User: The target is a cancer-related nucleoside-triphosphatase homolog from Mesangiospermae, possibly a single domain of it.

Target sequence: MAAAPSRCLLVTGPPVSPPKPSSFPPTTASRPHAPGFWYPQGVGKTTLVMRVFETLKGSHPNLTIRGFYTREVRESGERVGFEVVTLDGRSGLLSSSKVSSPESVRWPTVGKYKVDVASLESLALPELQVKEETDLFIIDEVGKMELFSSAFFPAVMRVIEYNIPVLATIPIPRHGQDIPGVARLRNHPGAAVFTLNTGNRDMMRDTIYNQLNSLLQNR

Starting nanobody, numbered sequentially along the chain: QVQLQESGGGLVMTGGSLRLSCAVSGRTSSIKATAWFRQAPGKEREFVSGMLYSNGSTYSADSVKDRFTISRDKTKNTVYLQMNSLKPEDTAVYYCAASLRFISEDNLKAGGRLYWGQGTQVTVSS

Predicted complex (target, then binder):
Amino acid sequence: MAAAPSRCLLVTGPPVSPPKPSSFPPTTASRPHAPGFWYPQGVGKTTLVMRVFETLKGSHPNLTIRGFYTREVRESGERVGFEVVTLDGRSGLLSSSKVSSPESVRWPTVGKYKVDVASLESLALPELQVKEETDLFIIDEVGKMELFSSAFFPAVMRVIEYNIPVLATIPIPRHGQDIPGVARLRNHPGAAVFTLNTGNRDMMRDTIYNQLNSLLQNR
Amino acid sequence: QVQLQESGGGLVMTGGSLRLSCAVSGRTSSIKATAWFRQAPGKEREFVSGMLYSNGSTYSADSVKDRFTISRDKTKNTVYLQMNSLKPEDTAVYYCAASLRFISEDNLKAGGRLYWGQGTQVTVSS
């Protein structure tokens, strides 16, 4: 038999960019909520993943898809952090530049953002439990902030090794190097890496959708 | 754990009708498809009729097309097989099956990765 196709699809590419200065409306408060309209405000991995999610859900309403995505939190036009959003709509803090509570003194940092590991774990880990009825996992993102959780990476690895389709995002390497957890994913024999850029977004979205759809149909 | 219990089998004359029932319990909100299979003595188990829950599509084997109808009652978590114009060659143990996973029509018909009931005997006499 031919080798089985990769079941873990890793999307990498540039981080979500700030709004372009003059060509687009401000991103401050009124983001479009409809699928397909995230493009003017972001060209990144999350937009692609959520478009694929919505298309799969529309085409196959009975799919059980679990996981989470991340999105920016902005105040008065300034990015002040990120939040974790489960696919069923629960949300909570991932990181913030505005936190000054006593418990946040010990939180790890990435740049100006303090990372609320407990909040991440309370939202993401339940969604990464392997259950027989789950057809697809979405994990946006396996990145530096999420990997401060010592429980997160083992949960991701259990999902990937369960042998059902996974769509995940990973950061691009900084200075030519992945952080160790990301490197393990990128080099995992069950993974295929898809590099997103501004010129290939639509083609990449369709390619990933078609590959996931084929994996789901051939189970 | 999903559990399936068939009932409604028995002896019937050629040309008669039976309705098989399959009571489904456990994780019923997660079921994505159901099907009926049958196995005659000394033969391999074969697909009879199935339903994909995503769009309600039903499928039947050519040998029973137009005679057998699969249906369900969502509120009772029960799957039915209405069997009309029965023939002696329909004599078999009938099994109810369910999938907790998304499954294509082809894989449902092939019997891959399903939960199975214990079966109910249908005997069609001349």

Every structure and binding effect discussed here is predicted by computation, not measured.

What does Arg27Lys + Ser54Asp do?

Expert: The pair is computed to be favorable. In CDR1, Lys27 keeps the salt bridge that arginine makes with target Glu133. In CDR2, Ser54 only rests against target Asn62, whereas Asp54 also contacts His60 and hydrogen-bonds to it and to the Asn62 backbone. The carboxylate's new bonds probably explain the gain, though neither substitution is tested alone. This variant becomes the parent sequence.

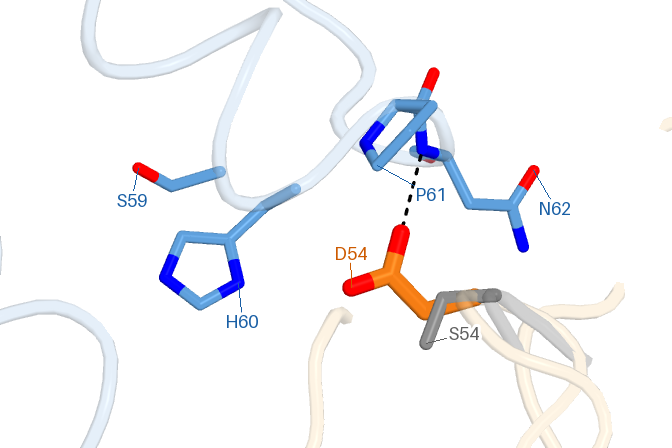
Ser54Asp beside target His60 and Asn62, with the old side chain gray, the new one orange and target residues blue. These views use one predicted model apiece and draw its polar contacts as dashes; the text counts only contacts that most of the models share.

User: What about Ile31Val + Asp54Ser?

Expert: Predicted affinity falls sharply, and the variant cannot be placed reliably on the target. Ile31 in CDR1 only grazes target Asn62 in the parent, while Asp54 bonds to His60 and Asn62. Losing the carboxylate is a plausible cause, but the starting nanobody docks with serine there, so that may not be the whole explanation.

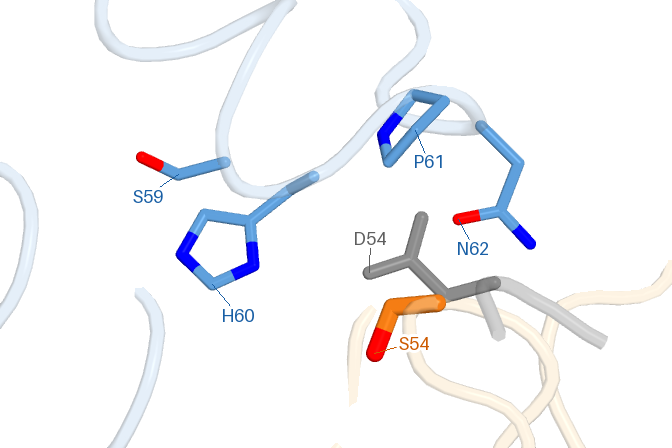
Asp54Ser near target His60, Pro61 and Asn62.

User: How does Tyr53Thr + Ser104Phe compare?

Expert: It scores below the parent sequence. Thr53 in CDR2 brushes target Asn62, as tyrosine does. In CDR3, Ser104 lightly touches target Gln217, and the bulkier Phe104 lies against His60, Leu216 and Gln217. However, binder Phe102 gives up Leu216 and Gln217 while picking up Asn62, and binder Asp54 loses its hydrogen bond to His60. The new ring seems to compete for a surface already occupied.

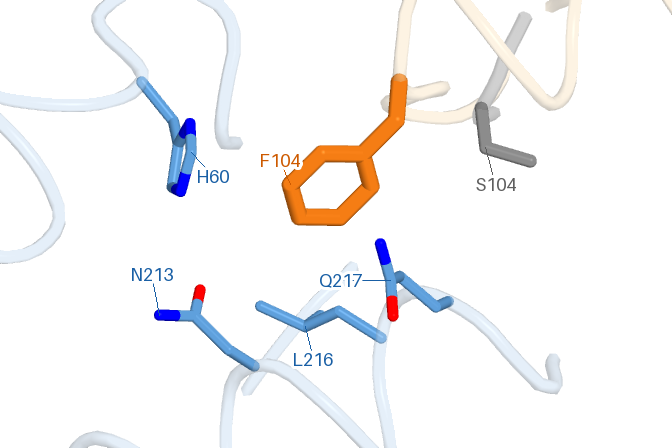
Ser104Phe with target His60, Leu216 and Gln217.

User: And Ser30Tyr + Lys32Ala, both in CDR1?

Expert: That is a large predicted loss, with no dependable binding pose. In the parent, Ser30 touches target Glu133. Lys32 lies along target Asn62, hydrogen-bonds to Thr64 and the Glu133 backbone, and forms a salt bridge with Asp135. Alanine has neither the reach nor the charge for this, making it the likelier culprit.

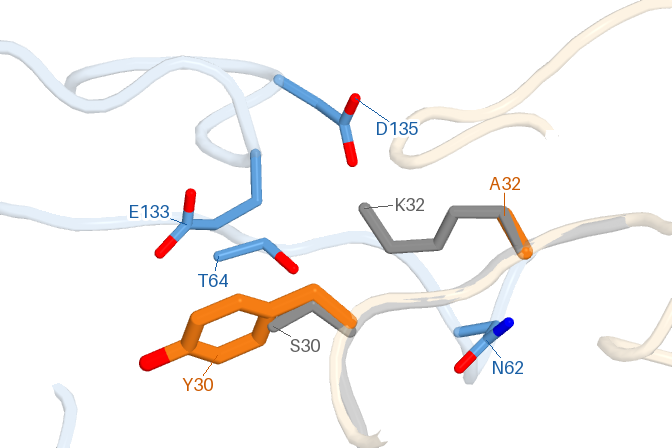
Ser30Tyr + Lys32Ala laid onto the parent's pose, near target Asn62, Thr64, Glu133 and Asp135.

User: What happens with Tyr53Glu + Asp54Leu?

Expert: The combination is predicted to be severely damaging, and no convincing complex emerges. Tyr53 has only a glancing contact with target Asn62 to lose, but leucine's side chain cannot reproduce the hydrogen bonds of Asp54 to His60 and Asn62. Moving the negative charge to the neighboring position apparently does not compensate.

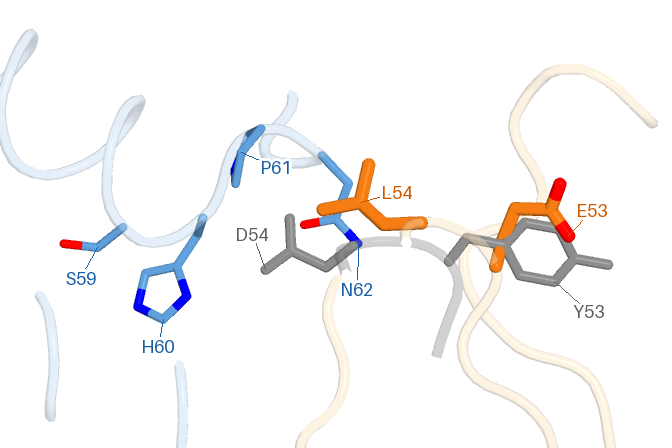
Tyr53Glu + Asp54Leu beside target His60, Pro61 and Asn62.

User: What is the effect of Leu100Ile + Arg101Lys in CDR3?

Expert: It is predicted to be tolerated, with essentially no change. Leu100 contacts target Glu132, and Ile100 adds Glu133. Arg101 sits against the like-charged target Arg219, whereas Lys101 lies by Glu132. Meanwhile binder Lys32 gains contact with Leu63 but loses its hydrogen bond to the Glu133 backbone. These shifts may cancel, and neither substitution is carried forward.

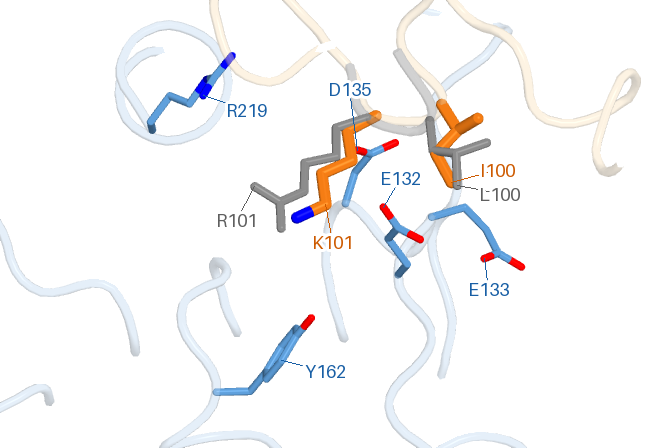
Leu100Ile + Arg101Lys among target Glu132, Glu133 and Arg219.

User: How about Arg101Tyr + Tyr115Trp?

Expert: The variant scores far below the parent sequence, and its position on the target is uncertain. Replacing Arg101 removes a like-charge pairing with target Arg219, but also a positive charge near an acidic patch. Tyr115, also in CDR3, touches target Glu132 and hydrogen-bonds to it, which the larger, hydroxyl-free tryptophan may be unable to copy. Either substitution could be responsible.

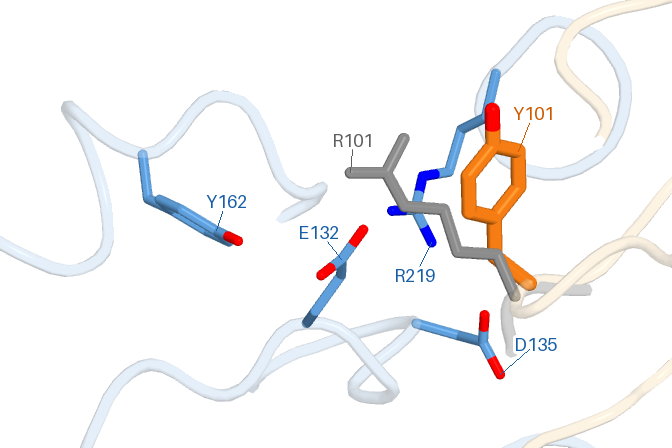
Arg101Tyr near target Glu132, Asp135 and Arg219.

User: What does Lys32Leu + Asp54Ser give?

Expert: It is computed to be strongly unfavorable, without a trustworthy pose. Leucine offers bulk but cannot replace the bonds from Lys32 to target Thr64, Glu133 and Asp135. Serine also removes the carboxylate that engages His60 and Asn62. With both polar anchors changed, their costs cannot be separated.

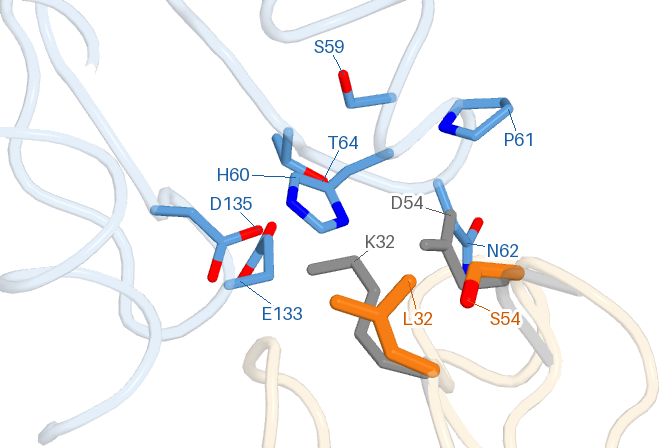
Lys32Leu + Asp54Ser laid onto the parent's pose, with target His60, Asn62, Thr64, Glu133 and Asp135.

User: And Ser30Tyr + Ile31Val?

Expert: Predicted affinity rises. Ser30 touches only target Glu133, while the Tyr30 ring extends across Thr64 as well. Val31 loses isoleucine's faint contact with Asn62, and binder Lys32 gains one with Leu63. The wider coverage by tyrosine is the likelier benefit. Both substitutions appeared earlier in large predicted losses, which now point more toward their partners, Lys32Ala and Asp54Ser. This is the new parent sequence.

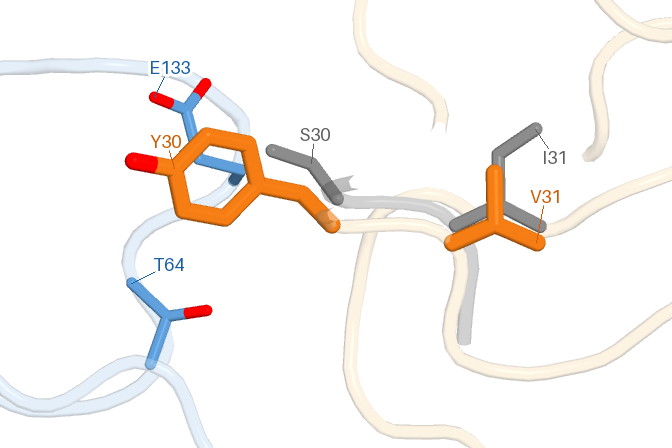
Ser30Tyr + Ile31Val with target Thr64 and Glu133.

User: How does Leu100Ile + Asp106Ser fare?

Expert: It is predicted to be advantageous, and both substitutions are kept. Ile100 again reaches target Glu133 in addition to Glu132. Position 106 in CDR3 makes no lasting target contact as either residue. Binder Phe102 gains side-chain contact with Asp135, while binder Asn107 loses a hydrogen bond to the Gln217 backbone. Isoleucine's branching may fit better, but its earlier pairing was neutral. Removing an aspartate from a binder facing acidic residues could also help.

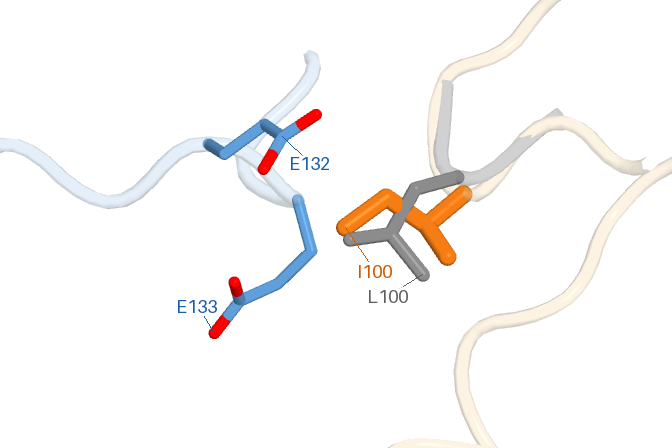
Leu100Ile against target Glu132 and Glu133.

User: What about Tyr53Leu + Tyr115Arg?

Expert: This is a predicted loss. Position 53 now hydrogen-bonds to target Asn62 through its backbone, and leucine preserves that. Arg115 replaces tyrosine's hydrogen bond and packing at target Glu132 with a salt bridge, and binder Asp54 gains contact with Asn62. The contacts do not clearly explain the decline, although a flexible, exposed ion pair may be worth less than a well-seated ring.

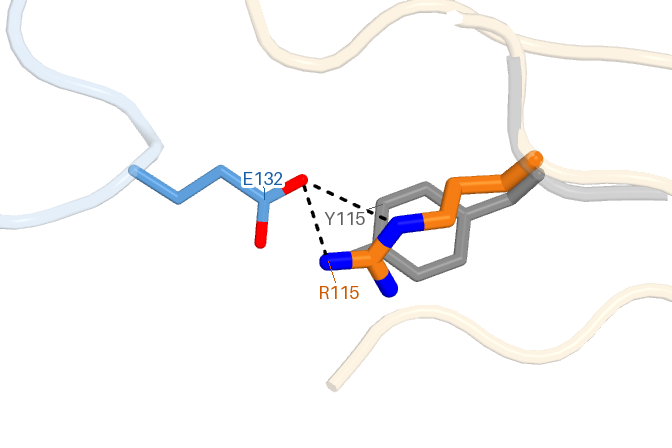
Tyr115Arg beside target Glu132.

User: What comes of Ser104Ala + Tyr115Met?

Expert: Predicted affinity falls steeply. In the current parent, Ser104 hydrogen-bonds to the backbone of target Gln217, and alanine keeps the contact without the bond. Met115 has no persistent contact, so tyrosine's hold on target Glu132 is gone. Binder Lys32 also loses its bond to the Glu133 backbone. Both hydroxyl groups plausibly matter, in unknown proportions.

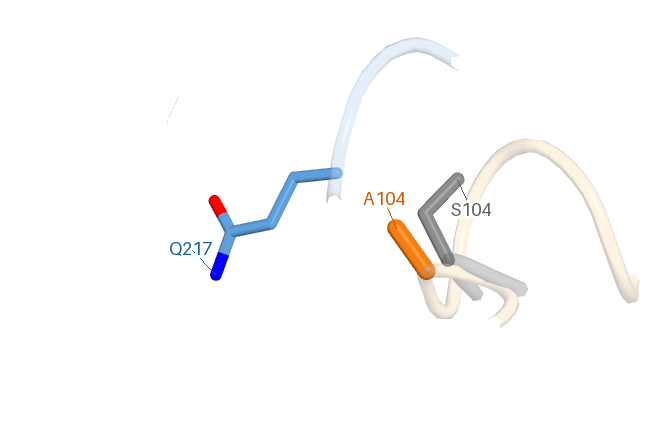
Ser104Ala next to target Gln217.

User: And Tyr53Asn + Phe102Ile?

Expert: The pair is computed to be very unfavorable. Phe102 spans target His60, Leu63, Asp135, Leu216 and Gln217. The smaller isoleucine keeps the backbone hydrogen bond to Asp135 but no longer reaches His60 or Gln217. Asn53 merely skims target Asn62, without the backbone bond, and binder Lys32 loses Leu63 and its bond to the Glu133 backbone. New contacts from binder Asn107 to Asn218 and Arg219 do not offset this. An underfilled site around position 102 is a reasonable, unproven explanation.

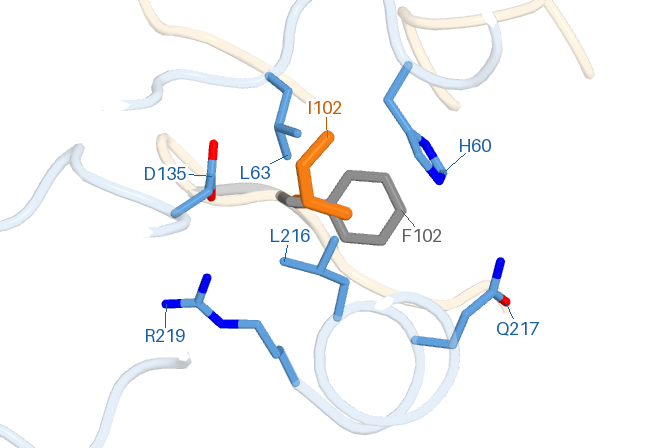
Phe102Ile among target His60, Leu63, Asp135, Leu216 and Gln217.

User: What does Tyr30Ser + Ile100Leu do?

Expert: It scores well below the parent sequence, a large drop. Ser30 loses target Thr64 and hardly reaches Glu133, and Leu100 retains only Glu132. Binder Lys32 leaves Leu63, and binder Tyr53 and Asp54 lose their backbone-mediated hydrogen bonds with Asn62. Since Val31 and Ser106 remain, this suggests that Tyr30, Ile100 or both underlie the earlier predicted gains, perhaps by steadying neighboring contacts.

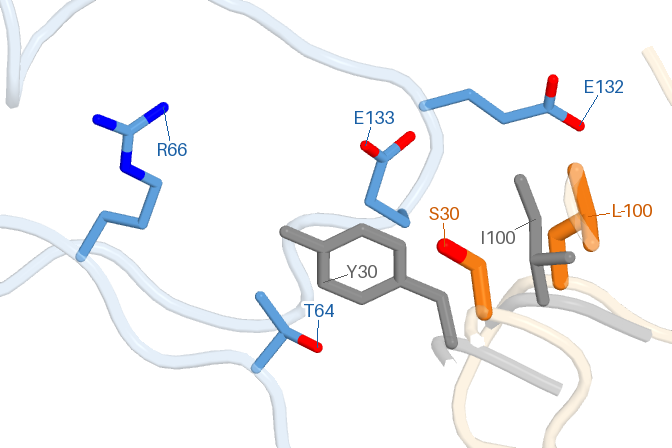
Tyr30Ser + Ile100Leu near target Thr64, Glu132 and Glu133.

User: Which design is best overall?

Expert: The one carrying Arg27Lys + Ser30Tyr + Ile31Val + Ser54Asp + Leu100Ile + Asp106Ser. It scores far above the starting nanobody, though its predicted interface is only moderately confident.

Its sequence is: QVQLQESGGGLVMTGGSLRLSCAVSGKTSYVKATAWFRQAPGKEREFVSGMLYDNGSTYSADSVKDRFTISRDKTKNTVYLQMNSLKPEDTAVYYCAASIRFISESNLKAGGRLYWGQGTQVTVSS

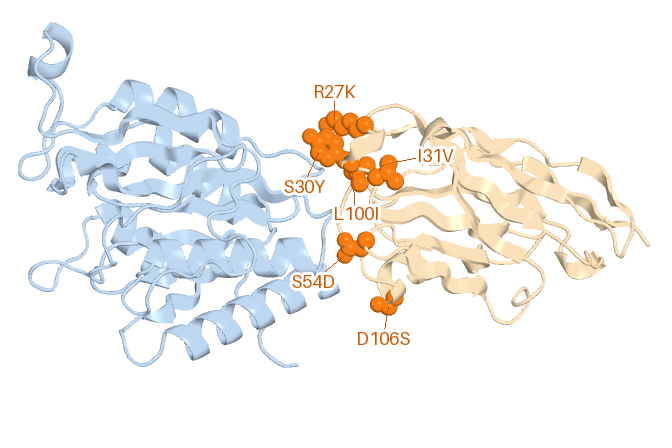
The whole final complex, with the target pale blue, the binder pale orange and side chains that differ from the start shown as orange spheres.

User: What does this target want from a binder?

Expert: The predictions favor polar anchors around an aromatic center, with the caveat that substitutions were always paired. The target's acidic loop residues suit positive side chains, with binder Lys27 at Glu133 and Lys32 at Asp135, where it also bonds to Thr64 and the Glu133 backbone. Binder position 54 favors aspartate, accepting hydrogen bonds from target His60 and the Asn62 backbone. Phe102 supplies a broad ring between target loop residues His60 and Leu63 and helical Leu216 and Gln217.

Around these, the predictions favor tyrosine at binder position 30 over Thr64 and Glu133, isoleucine at 100 against Glu132 and Glu133, and tyrosine at 115 bonding to Glu132. Position 104 suits a small hydroxyl that can reach the Gln217 backbone.

They argue against removing the charges at 32 or 54, shrinking Phe102, crowding it with a ring at 104, or replacing Tyr115, even with a residue that offers a salt bridge. Every variant replacing Tyr53 also scores lower, though its partner substitution may be the cause.